Side-chain replacements in a nanobody against a death-on-curing family toxin

The target is a death-on-curing family toxin from a type II toxin-antitoxin system of Cryobacterium.

Target sequence: MTAFLLPEQVLAIHDLQSSQPLRSEGALKGAVTRPQSAWSDQLLYPTTVAQAAVLLTSICQAQAFLDGNKRTAWVACDVFLTLNGLHLTQVSDDDVVALMHGISRGTRDVASVTEWISTHTTTNRSEP

Starting nanobody, numbered sequentially along the chain: EVQLVESGGGLVQAGGSLRLSCVASGITIGGSLMAWYRQPPGNERDWVATILLDIIGYADSVKGRFTVSRDNAKNTLYLQMNSLEPEDTATYYCWDRWRNIWGQGTLVTVSS

A model of the two together, with the target as the first chain:
Amino acid sequence: MTAFLLPEQVLAIHDLQSSQPLRSEGALKGAVTRPQSAWSDQLLYPTTVAQAAVLLTSICQAQAFLDGNKRTAWVACDVFLTLNGLHLTQVSDDDVVALMHGISRGTRDVASVTEWISTHTTTNRSEP
Amino acid sequence: EVQLVESGGGLVQAGGSLRLSCVASGITIGGSLMAWYRQPPGNERDWVATILLDIIGYADSVKGRFTVSRDNAKNTLYLQMNSLEPEDTATYYCWDRWRNIWGQGTLVTVSS
């Protein structure tokens, strides 16, 4: 069963790295709960990777915080994946910047972000 | 020196309990993304549990039986393991995800 983040948990993640205030509680709640969106009792985003992509995209685009929206979105995505037994790997700082700029500008949709995350995540198995 | 050191492993009968400790030195773990992993004999490491602040996740195979916790005053991460099964036999490792530091592991053997 997937462990989802609550709005107050994402706020706590933001507060670990920024002193700037939350500007919109409603925008934060909407962004954080979107991975759990359902139609006819079925999740719209049925895989953990798709849910991570929606979380990343939604927090980044909601602009719920005065500052730190991209970084909060990135860290929340990392925490979400790790809570569910996956982790991001082989990701350079330049890769992150390019991804987050694409999300912020609206040139990357959820499907594109899902594919990106899929190719940069793995289980935490490392033994030969 | 920065270290994570696990302890508390041992031999236990099926249905028994153990509490593992991971003591950190050289770093403070209270604000970091910490996890427990286990490596069954001859297999790869499997995720067990993750904790950041009060945010906690468990693998389905241990949910309801294992509890992760942290004592910030002792700079220690814990894993309480109840209702142990032979399938829980593994070397257990703690991991600081953000610093990418692993402990050396502690062996848990659950006999039937």

All structures and binding effects described here are computed, and none has been measured in a laboratory.

The first variant makes the replacement L33I in the nanobody's CDR1, and it is predicted to bind worse than the start. Leucine lies against the target's V79 and T82, whereas isoleucine reaches only V79. The binder also loses hydrogen bonds from T50 to the target's T82 backbone and from W98 to the target's D78. Branching closer to the backbone probably fits less well here and disturbs the neighbours. The starting design remains the running best.

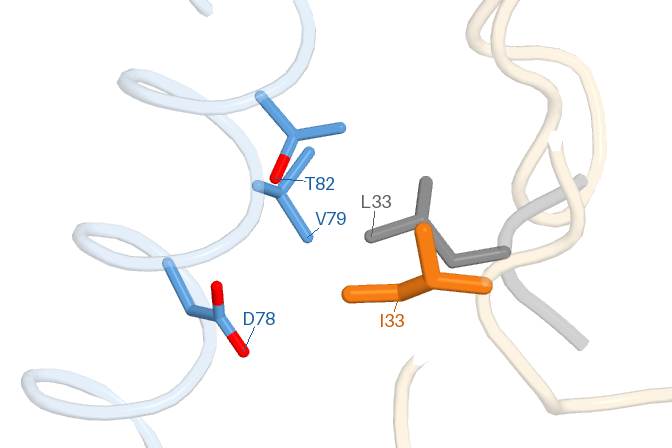
L33I, with the old side chain in gray, the new one in orange and target residues D78, V79 and T82 in blue. Each close-up shows one of several predicted models, with close polar atoms joined by dashes; the text follows the consensus of the predictions, so the two can differ.

With T50L in CDR2, computed binding is essentially unchanged. Leucine keeps threonine's contact with the target's T82 and L83 but cannot hydrogen-bond to the T82 backbone. Binder Y37 picks up target H87, while binder L33 loses target T82 and binder W47 loses target N84 and G85. The hydrogen bond seems dispensable, at least when a moderate hydrophobic side chain fills the space. T50 stays.

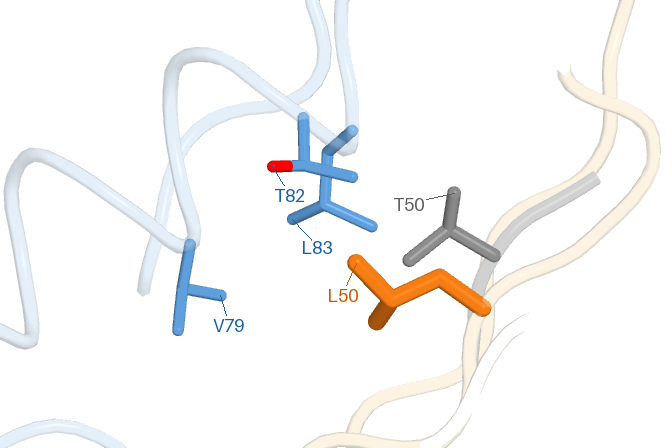
T50L beside target residues V79, T82 and L83.

Combining L33G in CDR1 with I55V in CDR2 makes the nanobody far less likely to bind, by the model. In the running best, L33 covers the target's V79 and T82, and I55 sits among the target's L5, Q9, I13 and L83. The variant has no reliably modelled complex. Both replacements remove hydrophobic surface, a plausible cause, but their effects cannot be separated and neither is kept.

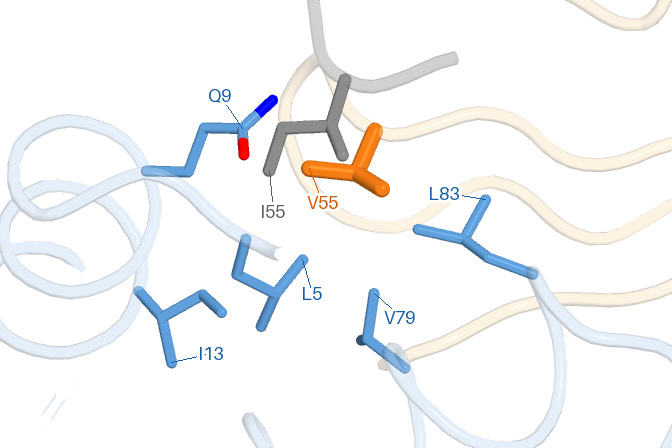
I55V with target residues L5, Q9, I13, V79 and L83.

L52D in CDR2 sends computed binding sharply down. Leucine rests on V79 in a target helix, and the model cannot settle on a placement for the aspartate variant. A carboxylate is costly to strip of water, and this nonpolar patch probably offers nothing in return.

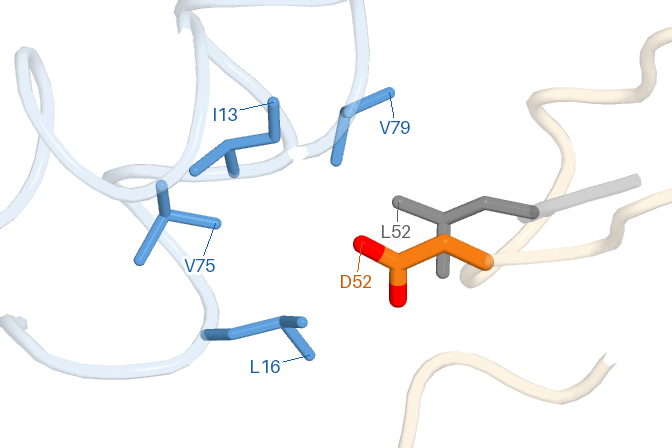
L52D near the target's I13, L16, V75 and V79.

At the same position, L52F is predicted to bind far better. Phenylalanine keeps the contact with target V79 and extends to target I13. Binder D54 gains a hydrogen bond to target Q9, and binder R97 gains contact with target T82, although binder L53 and I55 let go of target L16 and I13, respectively. The larger ring appears to bridge hydrophobic residues on separate helical stretches. This variant becomes the running best.

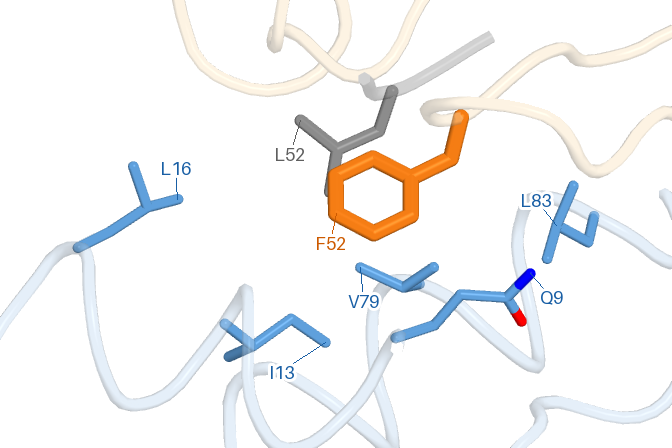
L52F among target residues Q9, I13, L16, V79 and L83.

On that background, T50K is far less likely to bind, by the model. Threonine fits against the target's T82 and L83, and no dependable bound arrangement emerges with lysine. Since leucine is tolerated here, the likely problem is lysine's charge or extra length, more than the missing threonine hydroxyl.

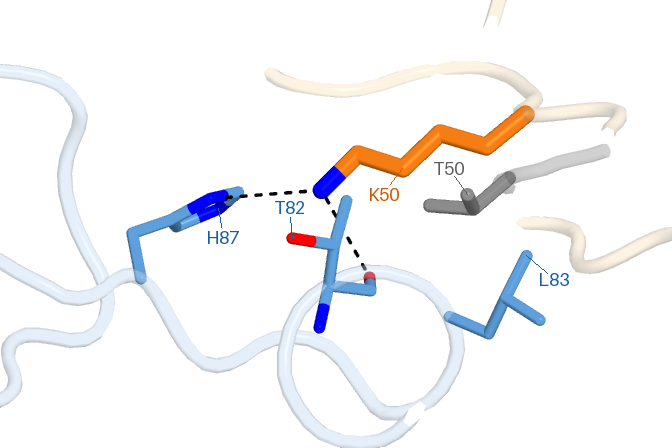
T50K with the target's T82, L83 and H87.

The CDR2 pair T50Y and G57F is predicted to bind much worse. Before the change, T50 lies against the target's T82 and L83, while G57 only grazes the target's A3 and L83. The new contacts are unknown because the variant cannot be placed with confidence. Two rings near target L83 may overcrowd the site, though either could be responsible alone.

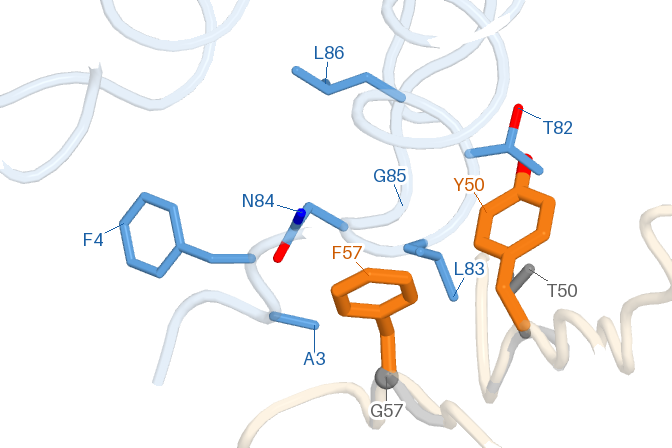
T50Y and G57F laid onto the earlier design's pose, with target residues including A3, T82, L83 and N84.

When T50R is paired with R97N in CDR3, computed binding falls steeply. The model gives no trustworthy complex to inspect. Arginine brings a long, charged side chain to threonine's place beside target T82, and asparagine cannot reproduce the salt bridge from binder R97 to target D78. Either replacement could account for the drop.

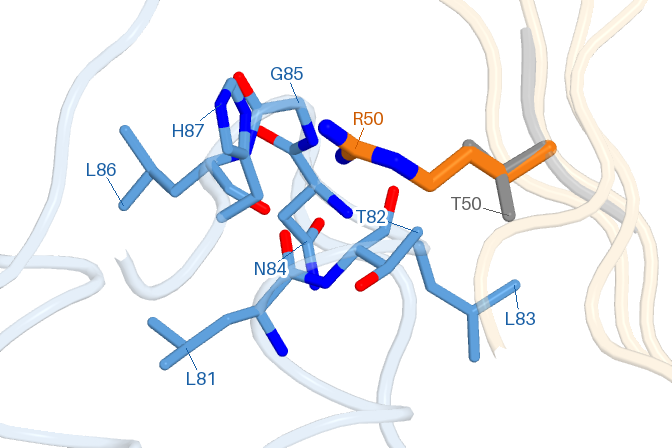
T50R laid onto the earlier design's pose, beside target residues L81 through H87.

T50W together with G57M is also predicted to bind far worse. Small residues facing the target's T82, L83 and A3 again give way to bulky ones, and again the binding position is unresolved. This is consistent with limited room around target L83, without showing which replacement matters more. The running best still carries only L52F.

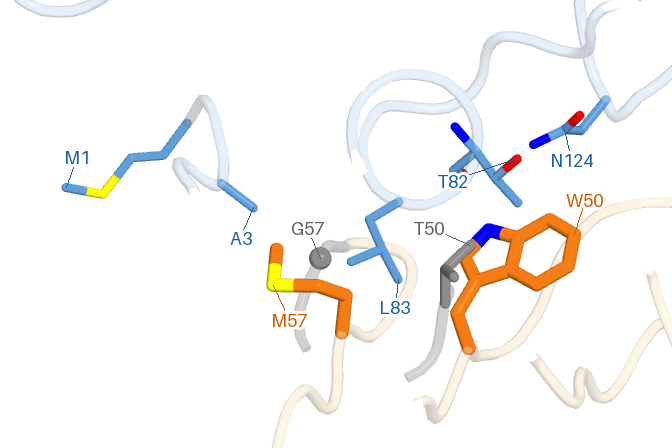
T50W and G57M with target residues M1, A3, T82, L83 and N124.

R97Q alone makes the nanobody much less likely to bind, by the model. Arginine forms the salt bridge to target D78 and leans on target T82, while glutamine offers just a hydrogen bond to T82. Binder F52 and L53 gain contact with target L16 and A12, but binder L33 and W47 lose target V79 and N84, and binder T50 loses its hydrogen bond. A neutral polar group seems a poor substitute for the positive charge.

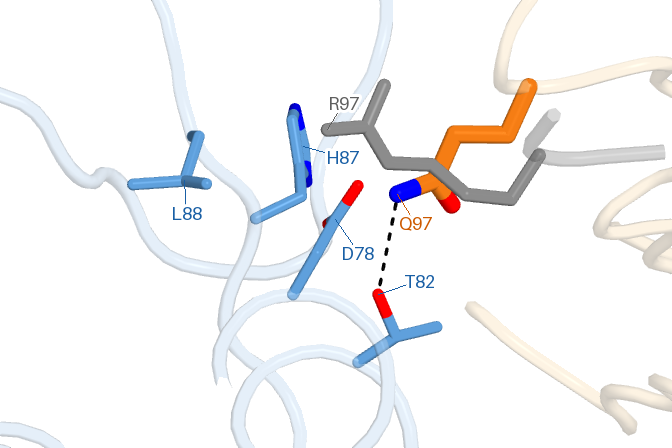
R97Q beside target residues D78, T82, H87 and L88.

Reversing the charge with R97E drives computed binding far down. Glutamate still touches target T82, but it puts a negative charge close to target D78. No other contacts change, so trading attraction for repulsion is the most direct explanation. R97 is retained.

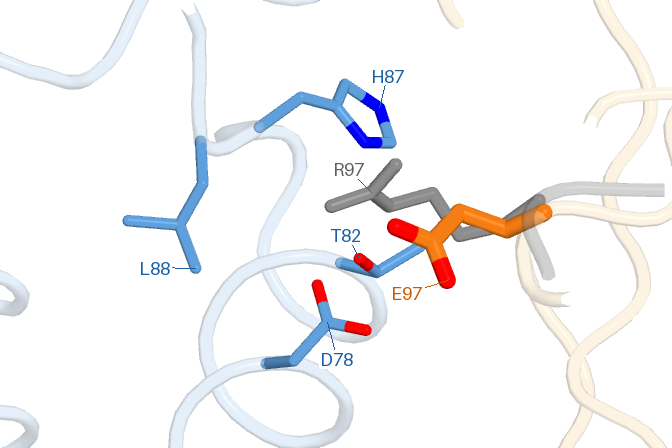
R97E with the target's D78, T82, H87 and L88.

The adjacent CDR2 replacements I56F and G57F are predicted to bind much worse. Both original residues make only glancing contact with the target's A3 and L83, and the double phenylalanine variant yields no convincing complex. Light contact need not mean there is room for a ring. Losing glycine's backbone flexibility could also contribute.

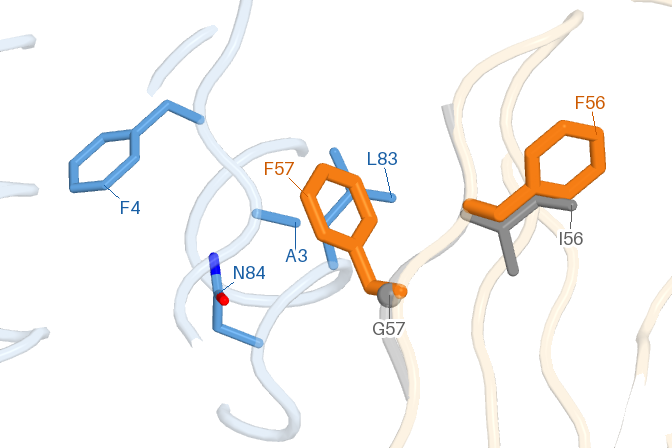
I56F and G57F laid onto the earlier design's pose, near target residues A3, F4, L83 and N84.

With I55M and G57N in the same loop, computed binding goes up. Methionine keeps isoleucine's contacts with target Q9 and L83 but drops target L5, and binder W98 loses touch with target L16. Where glycine hardly engages, asparagine rests against the target's A3 and L83 and hydrogen-bonds to its N84 and to the backbone of its M1 and L83. These polar contacts offer a plausible explanation, though neither replacement is tested alone. Both join L52F in the running best.

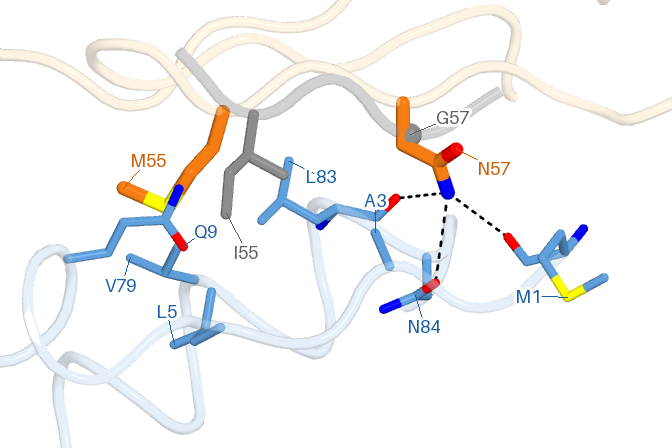
I55M and G57N among target residues M1, A3, L5, Q9, L83 and N84.

R97P in CDR3 is far less likely to bind, by the model. In the running best, arginine pairs with target D78, lies against target T82 and also hydrogen-bonds to the target's L88 backbone. Proline merely brushes T82, and binder N57 loses its packing against target L83. New contacts from binder R45 and W95 to target R125, and from binder L53 to target Q9, do not compensate. As with glutamine and glutamate, the missing salt bridge is the likely cause.

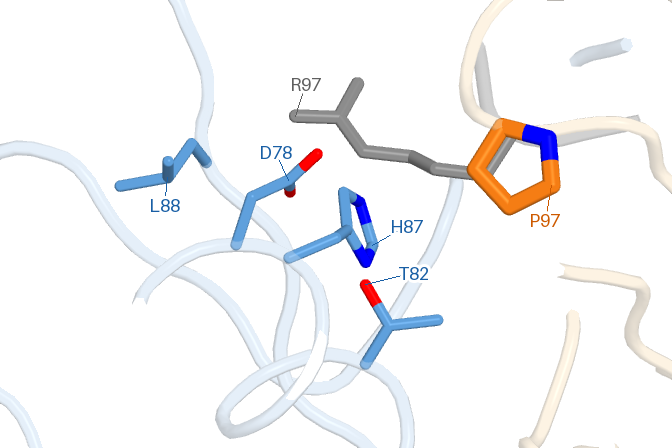
R97P near target residues D78, T82, H87 and L88.

Reverting with F52L while adding W98F in CDR3 lowers computed binding greatly. F52 now spans the target's I13, L16 and V79, whereas leucine reaches only V79. Phenylalanine at 98 preserves contact with the target's V75 and V79 but lacks the indole NH that bonds to its D78. Binder M55 gains target I13, and binder N57 loses its bond to target M1. The earlier result at 52 suggests that the reversion is costly, leaving the share of W98F uncertain.

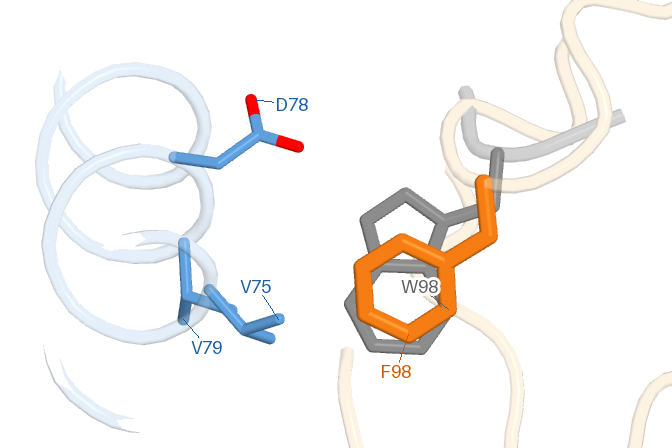
W98F beside the target's V75, D78 and V79.

The CDR3 pair W95Q and W98M is predicted to bind far worse. W95 lies against target H87, and W98 covers the target's V75 and V79 while hydrogen-bonding to its D78. Without them, the model finds no reliable placement. Removing both broad, rigid rings may cost packing or alter the loop's shape, and the pair is not carried forward.

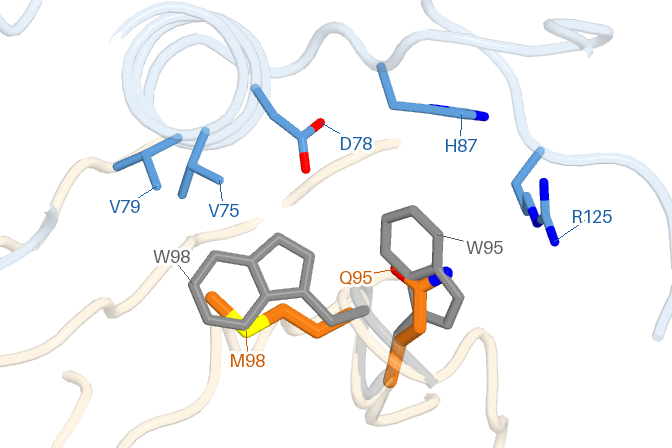
W95Q and W98M laid onto the earlier design's pose, with target residues V75, D78, V79, H87 and R125.

N57L in CDR2 makes the nanobody much less likely to bind, by the model. Leucine is close to asparagine in size but cannot make its hydrogen bonds to the target's M1, L83 and N84, and the variant has no well-defined complex. Polarity therefore seems important here. Glycine is accommodated without those bonds, so leucine probably also crowds polar groups that it cannot satisfy.

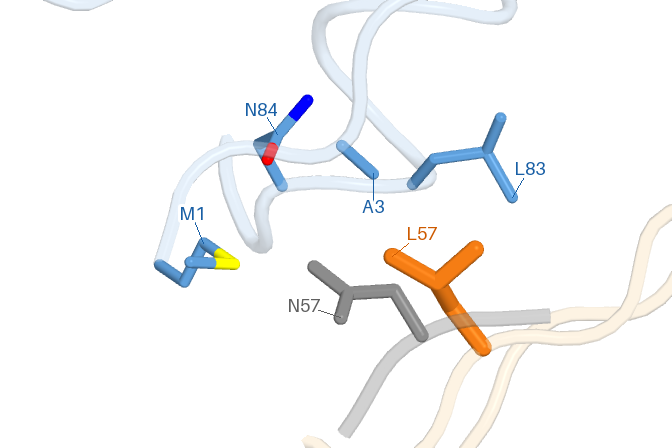
N57L with target residues M1, A3, L83 and N84.

The best design overall carries L52F, I55M and G57N. It is predicted to bind far better than the starting nanobody, and its interface is modelled with confidence.

Final sequence: EVQLVESGGGLVQAGGSLRLSCVASGITIGGSLMAWYRQPPGNERDWVATIFLDMINYADSVKGRFTVSRDNAKNTLYLQMNSLEPEDTATYYCWDRWRNIWGQGTLVTVSS

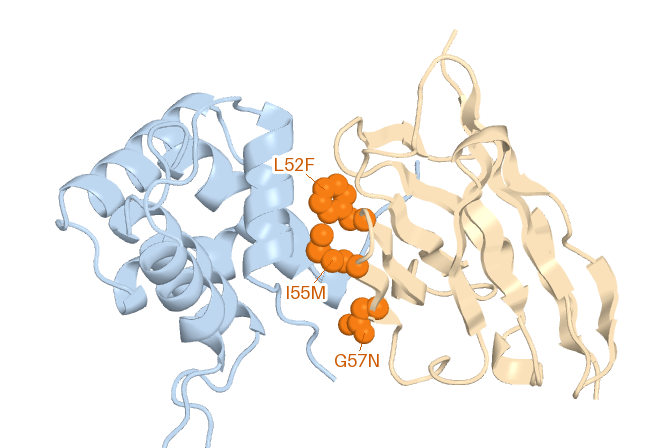
The whole final complex, with the target in pale blue, the binder in pale orange and the side chains that differ from the start as orange spheres.

For this target, the predictions favor hydrophobic coverage of its helices, supported by well-placed polar groups. The clearest preferences on the binder are phenylalanine at 52, across the target's I13, L16 and V79, arginine at 97, opposite the target's D78, and asparagine at 57, bonding to the target's M1, L83 and N84. Leucine is favored over isoleucine at 33, and position 50 accepts either threonine or leucine. Methionine at 55 and tryptophans at 95 and 98 add packing, though the evidence for them comes only from paired replacements.

The predictions argue against a negative charge at 52 or 97, against giving up the salt bridge to target D78, and against lysine at 50 or leucine at 57. Paired variants also suggest avoiding arginine or aromatic rings at 50 and bulky hydrophobic side chains at 56 and 57, where room around the target's L83 appears limited.